Mutating a minibinder against acireductone dioxygenase

The starting design is a helical minibinder of 89 residues, set against the strands and neighbouring loops of acireductone dioxygenase from Methylococcus capsulatus. All structures and binding changes described here are a computational model's predictions, not observations.

Target: MSLLTIHPESGTSAPEIIREGDAIAARLAEIGVLFERWQAGRAFEPDAEQQTILAAYADSVERLKAKYGFESADVISVGPDHPQKDELRARFLREHTHSDFEVRFFVEGRGLFYLHPGDRVYAILCERGDLLSVPSNTRHWFDMGAEPCLKCIRLFTTAEGWVADFTGSDIGDRFPRLEDYLKHYA

Starting design: GPEERLRRAIRGATEEQKEGFRKLMGYLISGRSEEEARRYAKRLLRRYSKSDQRKIARMFRALLPVYRKYGRKMSPDEFEVLIERMIEE

This is the structural model for those sequences.
């Protein structure tokens, strides 16, 4: 189940908790973040190539490209047996920005996004079927978990859209990892 | 195979040489053709000593078969992590 919690950037107070999909979308729209629920009924082998996944959602990808001007797409696919899972988790847990507007569509599994606009942190538990934007220059990080289950189509407006600019902040250490987040709020 | 050839090409690289190699890799994996990446390499390498140019070029040439083998199968983030593991060996 998708979930939004909103925290002060200190991370120490009880958050506001939002569980209803339309309410989640409305609150995220206040910070310029698109949140939608799509159909994601296609199953893939754990090692499916990204072109197979992109082809399965080609119509949806093309509509997003036409609507928002995206020029490139790729797939993040990380399962529990991925040989780089720990390095990828560590990388995505570091607070960063992109100069590019980005959309992520969860075709399988789940992940925990942290978006840090202003003095608030928005934690979004995304699941299969969820589509989430990350506005340009928005500080954020992402946790796939220690036992990841994730296939996510990413769309960018430029070829370099995937490139992260790390803030150097350790703010993510003040917020729960996916496993503890699930225990507390899911 | 191509991975072992790349590891051999990286062996003994200085930090300056690794920096140049990372720039070339980042450019290539951001959706550029191999031809575009080779042109970029020529421009970038002018800033390096001739011995550094030769080493970085060897590493980049060895990267291309690895990229052909894996680049379509994974995101640029995943490919970069794979190669960083080899650089750190």
């Amino acid at each position: 189940m998708s979930l939004l919690t909103i925290h002060p950037e200190s991370g120490t107070s009880a958050p506001e908790i939002i569980r209803e999909g339309d309410a989640i979308a409305a609150r995220l729209a206040e910070i310029g973040v698109l949140f939608e629920r799509w159909q994601a009924g296609r199953a893939f082998e754990p090692d499916a190539e990204q072109q197979t996944i992109l082809a399965a959602y080609a119509d949806s990808v093309e509509r997003l490209k036409a609507k928002y001007g995206f020029e490139s797409a790729d797939v993040i696919s990380v399962g529990p047996d991925h040989p780089q899972k720990d390095e990828l988790r560590a990388r995505f847990l570091r607070e960063h920005t992109h100069s590019d507007f980005e959309v992520r569509f969860f075709v399988e599994g789940r992940g925990l996004f942290y978006l840090h606009p202003g003095d608030r942190v928005y934690a979004i538990l995304c699941e299969r079927g969820d589509l989430l934007s990350v506005p340009s220059n928005t500080r954020h990080w992402f946790d796939m978990g220690a036992e990841p289950c994730l296939k996510c189509i990413r769309l960018f407006t430029t070829a370099e859209g995937w490139v992260a600019d790390f803030t150097g902040s350790d703010i993510g250490d003040r917020f729960p990892r996916l496993e503890d987040y699930l225990k507390h709020y899911a | 195979g191509p991975e072992e050839r790349l590891r051999r090409a990286i062996r003994g690289a200085t930090e300056e040489q690794k920096e140049g190699f990372r720039k070339l890799m980042g450019y290539l994996i951001s959706g550029r053709s191999e031809e575009e990446a080779r042109r970029y390499a020529k421009r970038l390498l002018r800033r390096y000593s001739k011995s550094d140019q030769r080493k970085i070029a060897r590493m980049f040439r060895a990267l291309l078969p690895v990229y052909r083998k894996y680049g379509r199968k994974m995101s640029p983030d995943e490919f970069e992590v794979l190669i960083e593991r080899m650089i750190e060996e």

The binder's fifth helix supplies most of the interface. Its Pro76 lies against target Asp74 and Trp162, while its Asp77, Glu80 and Arg85 form salt bridges with target Arg154, Arg91 and Glu87, respectively. Binder Ile29, Ser30 and Arg32, at the end of the second helix and just beyond, meet the target loop bearing Glu160 and Trp162. Each design is compared with the best so far, the working design.

1. S30W/L82Q. Binder Ser30 touches target Glu160 and hydrogen-bonds to Trp162; binder Leu82 grazes target Gln84. Against the target, this is probably a wash. The new tryptophan reaches target Phe156, Ala159 and Trp162, but the hydrogen bond goes, and binder Arg32 switches from target Glu160 to Asp74. Gains and losses may cancel, and the starting design stays.

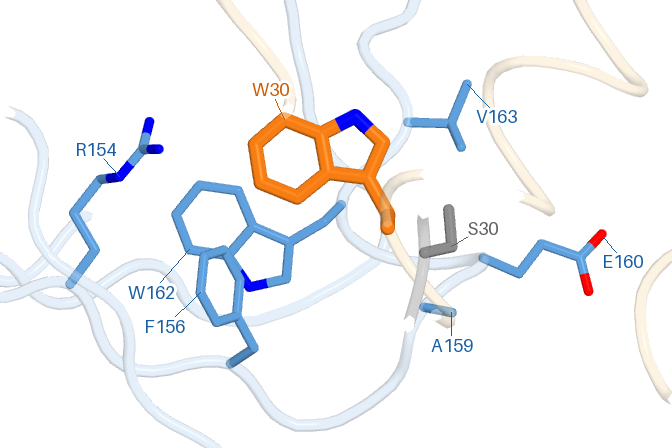
S30W near target Phe156, Ala159 and Trp162, with the old side chain gray, the new one orange and target residues blue. These views use one predicted model apiece and draw its polar contacts as dashes; the text follows the consensus of the predictions, so the two can differ.

2. P76I/D77E. Binder Pro76 rests on target Asp74 and Trp162, and binder Asp77 pairs with target Arg154 beside Ile76 and Phe92. With these mutations, the predicted complex seems more loosely bound. The binder cannot be placed reliably, so contacts offer no explanation. Both mutations are dropped.

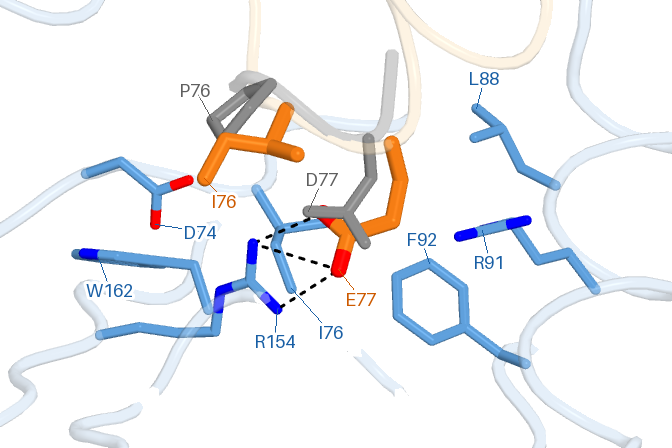
P76I/D77E with target Asp74, Arg154 and Trp162.

3. P76D/D77S/V81I. Alongside the same two positions, this changes binder Val81, which lies against target Gln84, Glu87 and Leu88. The variant shows a large predicted loss in affinity and is discarded. Its placement is uncertain, but an acid beside target Asp74 and the removal of Arg154's partner are both plausible liabilities.

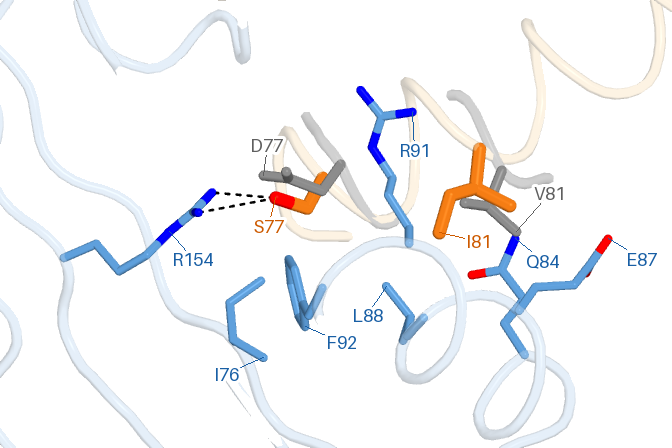
D77S and V81I with target Gln84, Leu88 and Arg154.

4. D77I/E80Q/R85N. The old binder residues form salt bridges with target Arg154, Arg91 and Glu87. The prediction is a severe impairment, and nothing is kept. No dependable arrangement emerges, perhaps because neutral side chains leave these target charges without their partners.

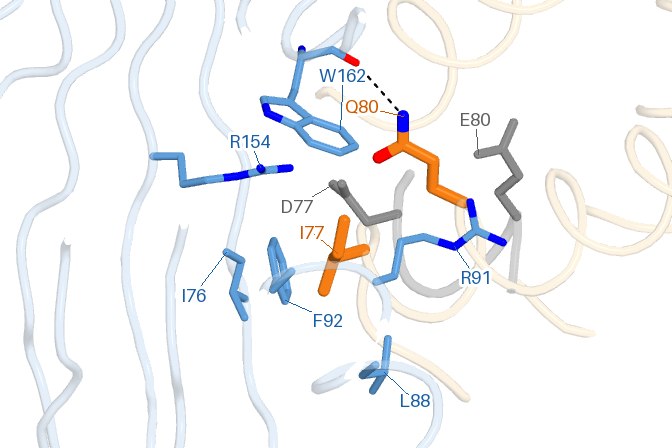
D77I and E80Q with target Arg91, Phe92 and Arg154.

5. G26H/M74F. Binder Gly26 only brushes target Trp162, and binder Met74 is similarly marginal at target Gln50. The modelled complex seems more tightly bound. Binder His26 now lies against Trp162, while binder Phe74 meets target His82 and Gln84 and makes a backbone hydrogen bond to Gln50. Binder Arg72 also engages target Glu49 and Gln50. The rings probably fill underused space, though their contributions cannot be separated. This becomes the working design.

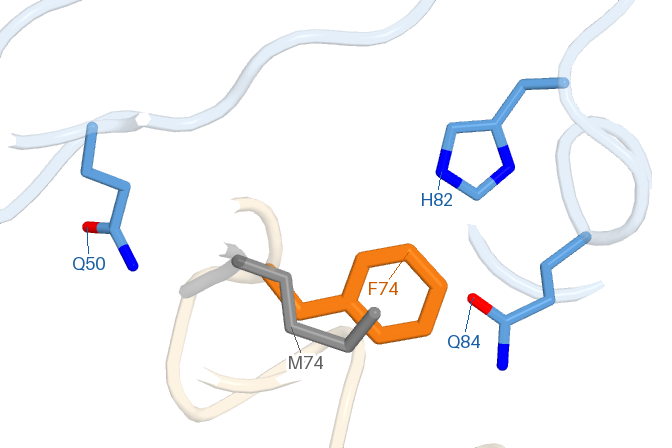
M74F with target Gln50, His82 and Gln84.

6. R72S/E80D. Binder Arg72 pairs with target Glu49, and binder Glu80 pairs with target Arg91 while touching Trp162. Predicted affinity is essentially unchanged. The serine gives up its salt bridge but preserves the backbone hydrogen bond to target Gln50, and the aspartate retains both of the glutamate's partners. The Glu49 pairing may therefore be dispensable. The working design stays as it is.

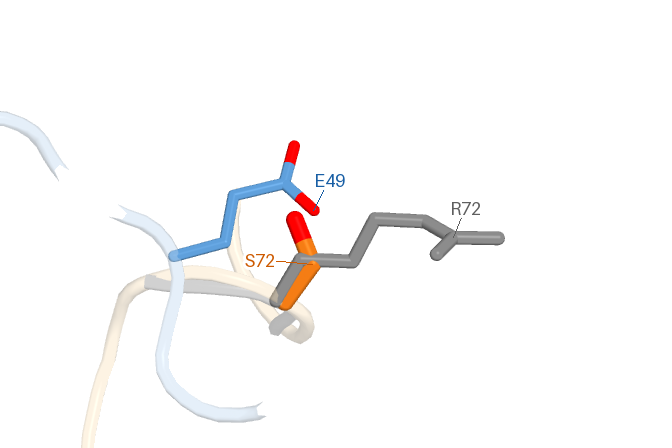
R72S beside target Glu49.

7. D77Y/E80M/R85V. In the working design, binder Asp77 bridges target Arg91 and Arg154, binder Glu80 also pairs with Arg91, and binder Arg85 only skims target Gln84 and Glu87. This is a probable impairment and is set aside. The tyrosine contacts target Leu88, Phe92 and Trp162, the methionine Trp162, and the valine Glu87. Nonpolar contact apparently cannot repay the lost salt bridges, even with binder Glu88 stepping in at Arg91.

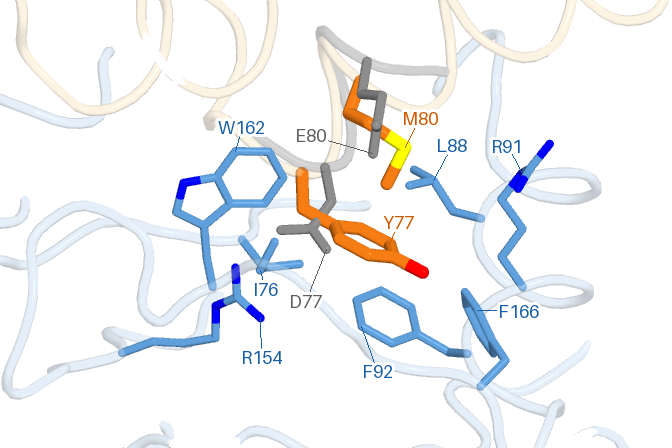
D77Y and E80M with target Arg91, Phe92, Arg154 and Trp162.

8. P76Y/E80G/R85Q. Binder Pro76 touches target Asp74 and Trp162, binder Glu80 holds target Arg91, and binder Arg85 is peripheral. The predicted complex seems much more loosely bound, and the mutations are dropped. The tyrosine makes broad contact with target Ala73, Asp74, Phe156 and Trp162, including hydrogen bonds, but the glycine abandons Arg91. Glycine also tends to destabilize helices, making it a likely, though unproven, source of the loss.

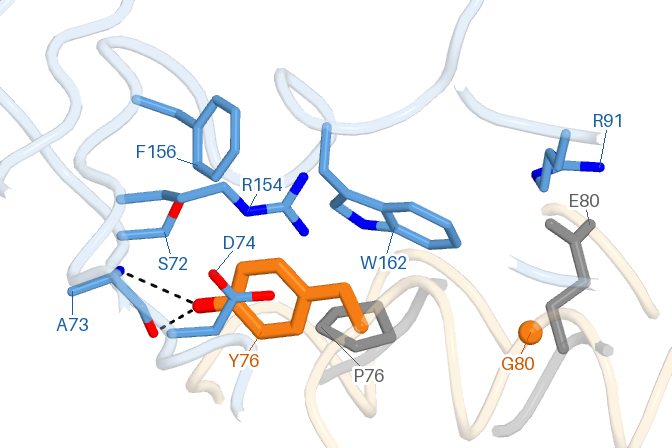
P76Y and E80G with target Ala73, Arg91, Phe156 and Trp162.

9. D77N/E80M/L82M. Binder Asp77 and Glu80 serve the target's Arg91 and Arg154, while binder Leu82 hardly reaches target Gln84. The variant gives a computed loss in affinity and is not kept. The asparagine still touches target Phe92, and binder Met80 lies along target Arg91 and Trp162, but neither forms a salt bridge. Since asparagine nearly matches aspartate in shape, missing charge is the likeliest explanation.

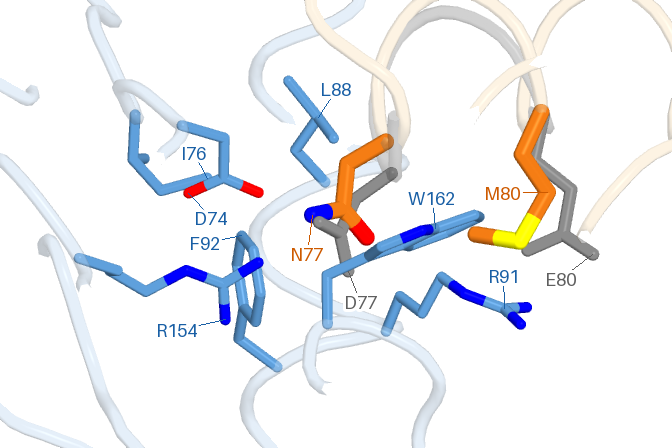
D77N and E80M with target Arg91, Phe92 and Arg154.

10. P76F/E80D/M86F. Binder Pro76 sits against target Asp74 and Trp162, binder Glu80 pairs with target Arg91, and binder Met86 has no lasting target contact. The model indicates a probable improvement. Binder Phe76 spreads across target Ala73, Asp74, Phe156 and Trp162, with a backbone hydrogen bond to Asp74. Binder Asp80 keeps the salt bridge, and Phe86 stays off the interface. An aromatic ring suits this partly aromatic patch and is the most plausible contributor, though it is not tested alone. All three mutations enter the working design.

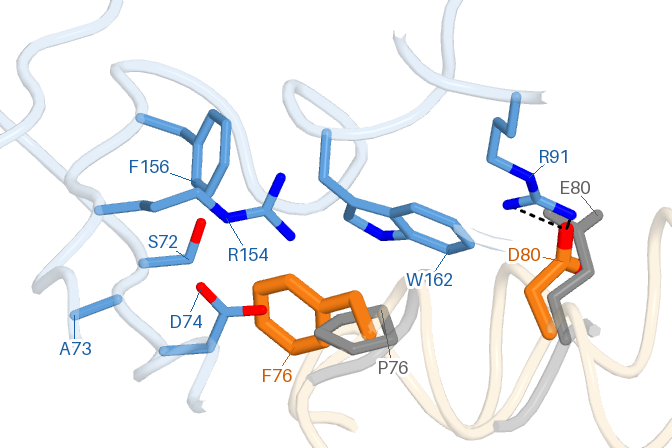
P76F and E80D with target Ala73, Arg91, Phe156 and Trp162.

11. R5E/Y67H/R72S. Binder Arg5 and Tyr67 make no persistent target contact, and binder Arg72 now offers only a backbone hydrogen bond to target Gln50. The modelled complex seems just as tightly bound. Serine preserves that bond, as expected of a main-chain interaction, and the other replacements stay clear of the target. None is carried forward.

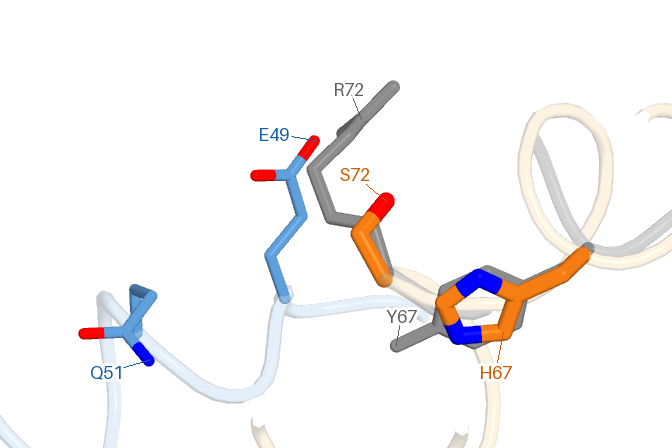
R72S and Y67H with target Glu49 and Gln51.

12. Y27F/R32K/D77E. Binder Tyr27 grazes target Glu160, binder Arg32 pairs with it, and binder Asp77 bridges target Arg91 and Arg154. Predicted affinity falls sharply, and the variant is discarded. The lysine fails to pair with Glu160, and the glutamate keeps Arg154 but loses Arg91. Both substitutions conserve charge, which suggests that side-chain length and shape matter too.

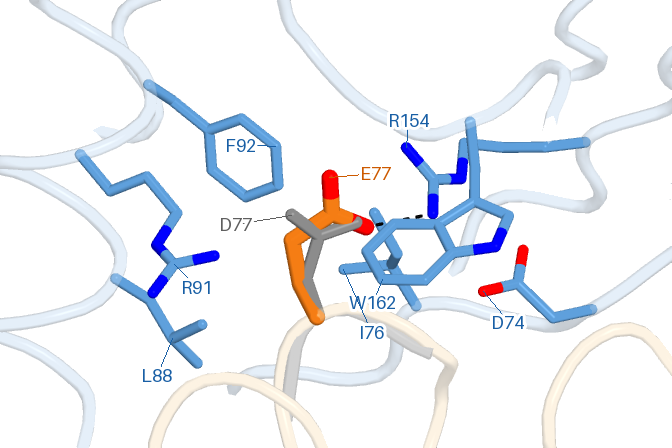
D77E with target Asp74, Arg91 and Arg154.

13. S51E/L82M. Binder Ser51 is off the interface, and binder Leu82 is at its edge by target Gln84. The prediction is a wash, leaving the working design in place. The glutamate finds no partner and the methionine is as marginal as the leucine, which probably explains the indifference.

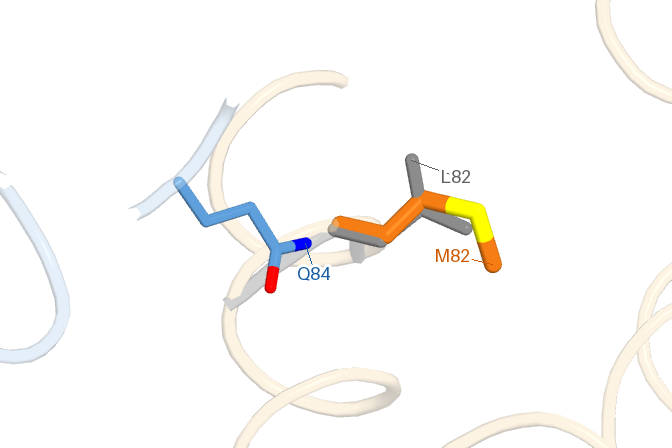
L82M beside target Gln84.

14. E78Q/D80T. Binder Glu78 hydrogen-bonds to target His82 and, through a backbone interaction, Gln84; binder Asp80 contacts target Arg91 and Trp162. The computed complex seems far more loosely bound, so neither mutation is kept. The glutamine retains those hydrogen bonds and adds one to the backbone of target Ser77, whereas the threonine scarcely reaches either partner. That points toward the lost Arg91 salt bridge, although removing the charge at binder position 78 may also cost.

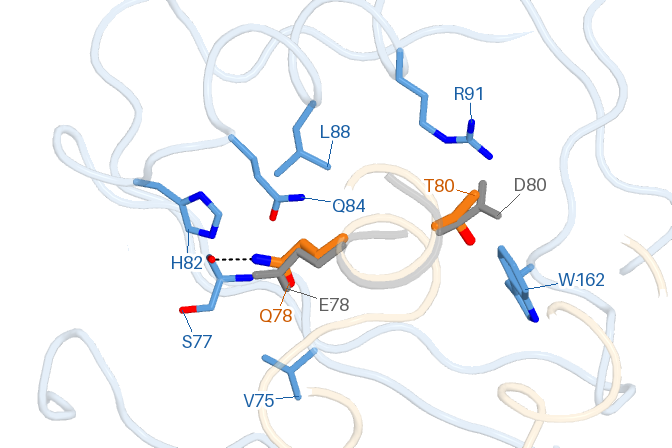
E78Q and D80T with target His82, Gln84, Arg91 and Trp162.

15. R72S/L82M/E88N. Binder Arg72 has its backbone bond to target Gln50, binder Leu82 skims target Gln84, and binder Glu88 has no regular partner. The variant shows a predicted gain in affinity and becomes the working design. The only new contact is between binder Glu78 and target Gln84, hardly enough to explain it. R72S and L82M each appeared in neutral designs, so E88N or the combination may be responsible.

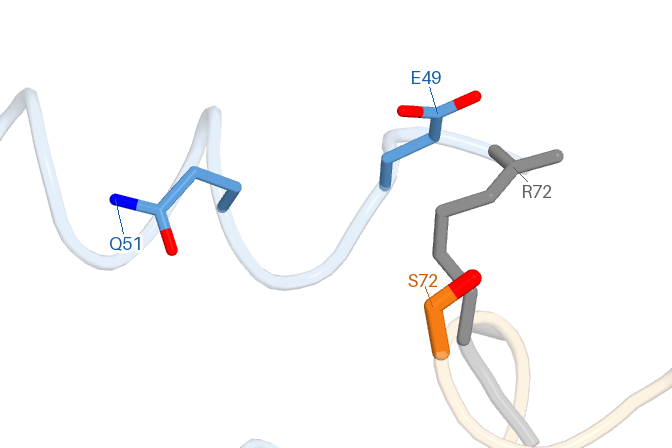
R72S with target Glu49 and Gln51.

16. R32Q/F76D/D80E. Binder Arg32 and Asp80 pair with target Glu160 and Arg91, and binder Phe76 covers the patch around target Phe156. A severe impairment is predicted, and the mutations are dropped. The model finds no trustworthy placement. Glutamate served at binder position 80 earlier, so suspicion falls on losing the arginine and swapping the ring for an acid near target Asp74.

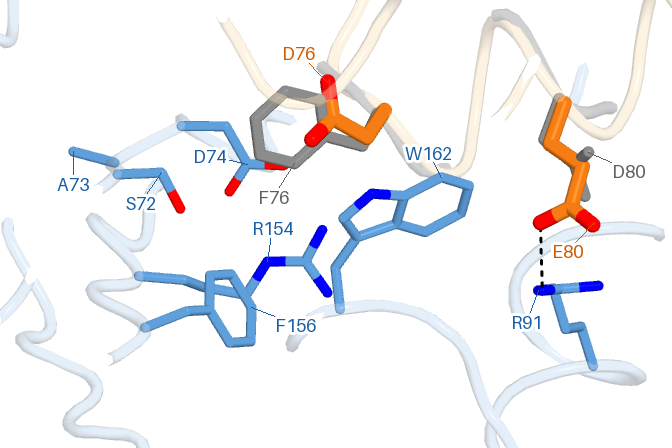
F76D and D80E with target Asp74, Arg91, Phe156 and Trp162.

17. S30I/R32S. Binder Ser30 touches target Ala159 and Glu160 and hydrogen-bonds to Trp162, while binder Arg32 pairs with Glu160. The predicted complex seems much more loosely bound, and the working design stands. The isoleucine touches Ala159 and Trp162 without the hydrogen bond, the new serine makes no lasting contact, and binder His26 and Ile29 come away from Trp162. Since the first design tolerated replacing Ser30, losing the arginine may matter more.

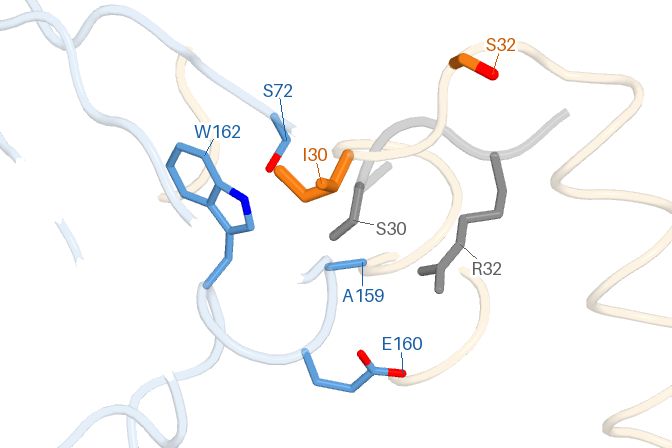
S30I and R32S with target Ala159, Glu160 and Trp162.

The best overall is design 15, carrying G26H/R72S/M74F/P76F/E80D/L82M/M86F/E88N. It is predicted to bind far better than the starting design, with a confidently modelled interface.

Final design: GPEERLRRAIRGATEEQKEGFRKLMHYLISGRSEEEARRYAKRLLRRYSKSDQRKIARMFRALLPVYRKYGSKFSFDEFDVMIERFINE

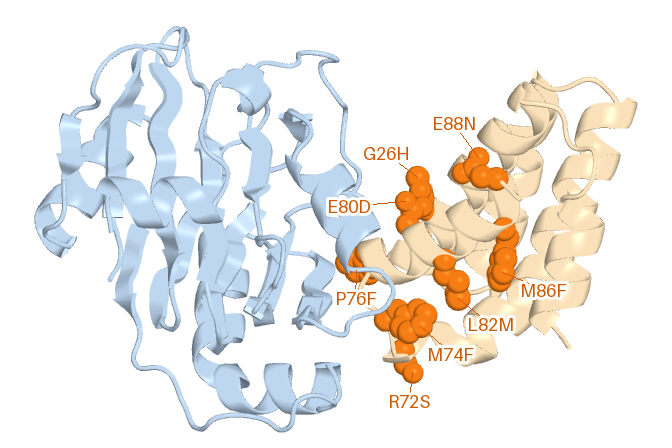
The final complex, with the target pale blue, the binder pale orange and side chains that differ from the start as orange spheres.

For this target, the predictions favor a binder that surrounds its Trp162 and answers the nearby charges. Target Arg91 and Arg154 call for aspartate at binder position 77 and either acid at 80, while target Glu160 is best met by arginine at 32. Every design that replaces Asp77 or Arg32, or neutralizes position 80, fares worse, though always with other mutations present.

The favored designs also put phenylalanine at binder position 76, against target Phe156 and Trp162, and rings at 26 and 74. They retain binder Ser30 and Glu78 as hydrogen-bonding partners for target Trp162 and His82, with Val81 and Arg85 beside target Glu87. Binder positions 72 and 82 appear tolerant. The predictions argue against an acid at binder position 76, against trading the central salt bridges for nonpolar bulk, and against assuming that any side chain of the same charge will do.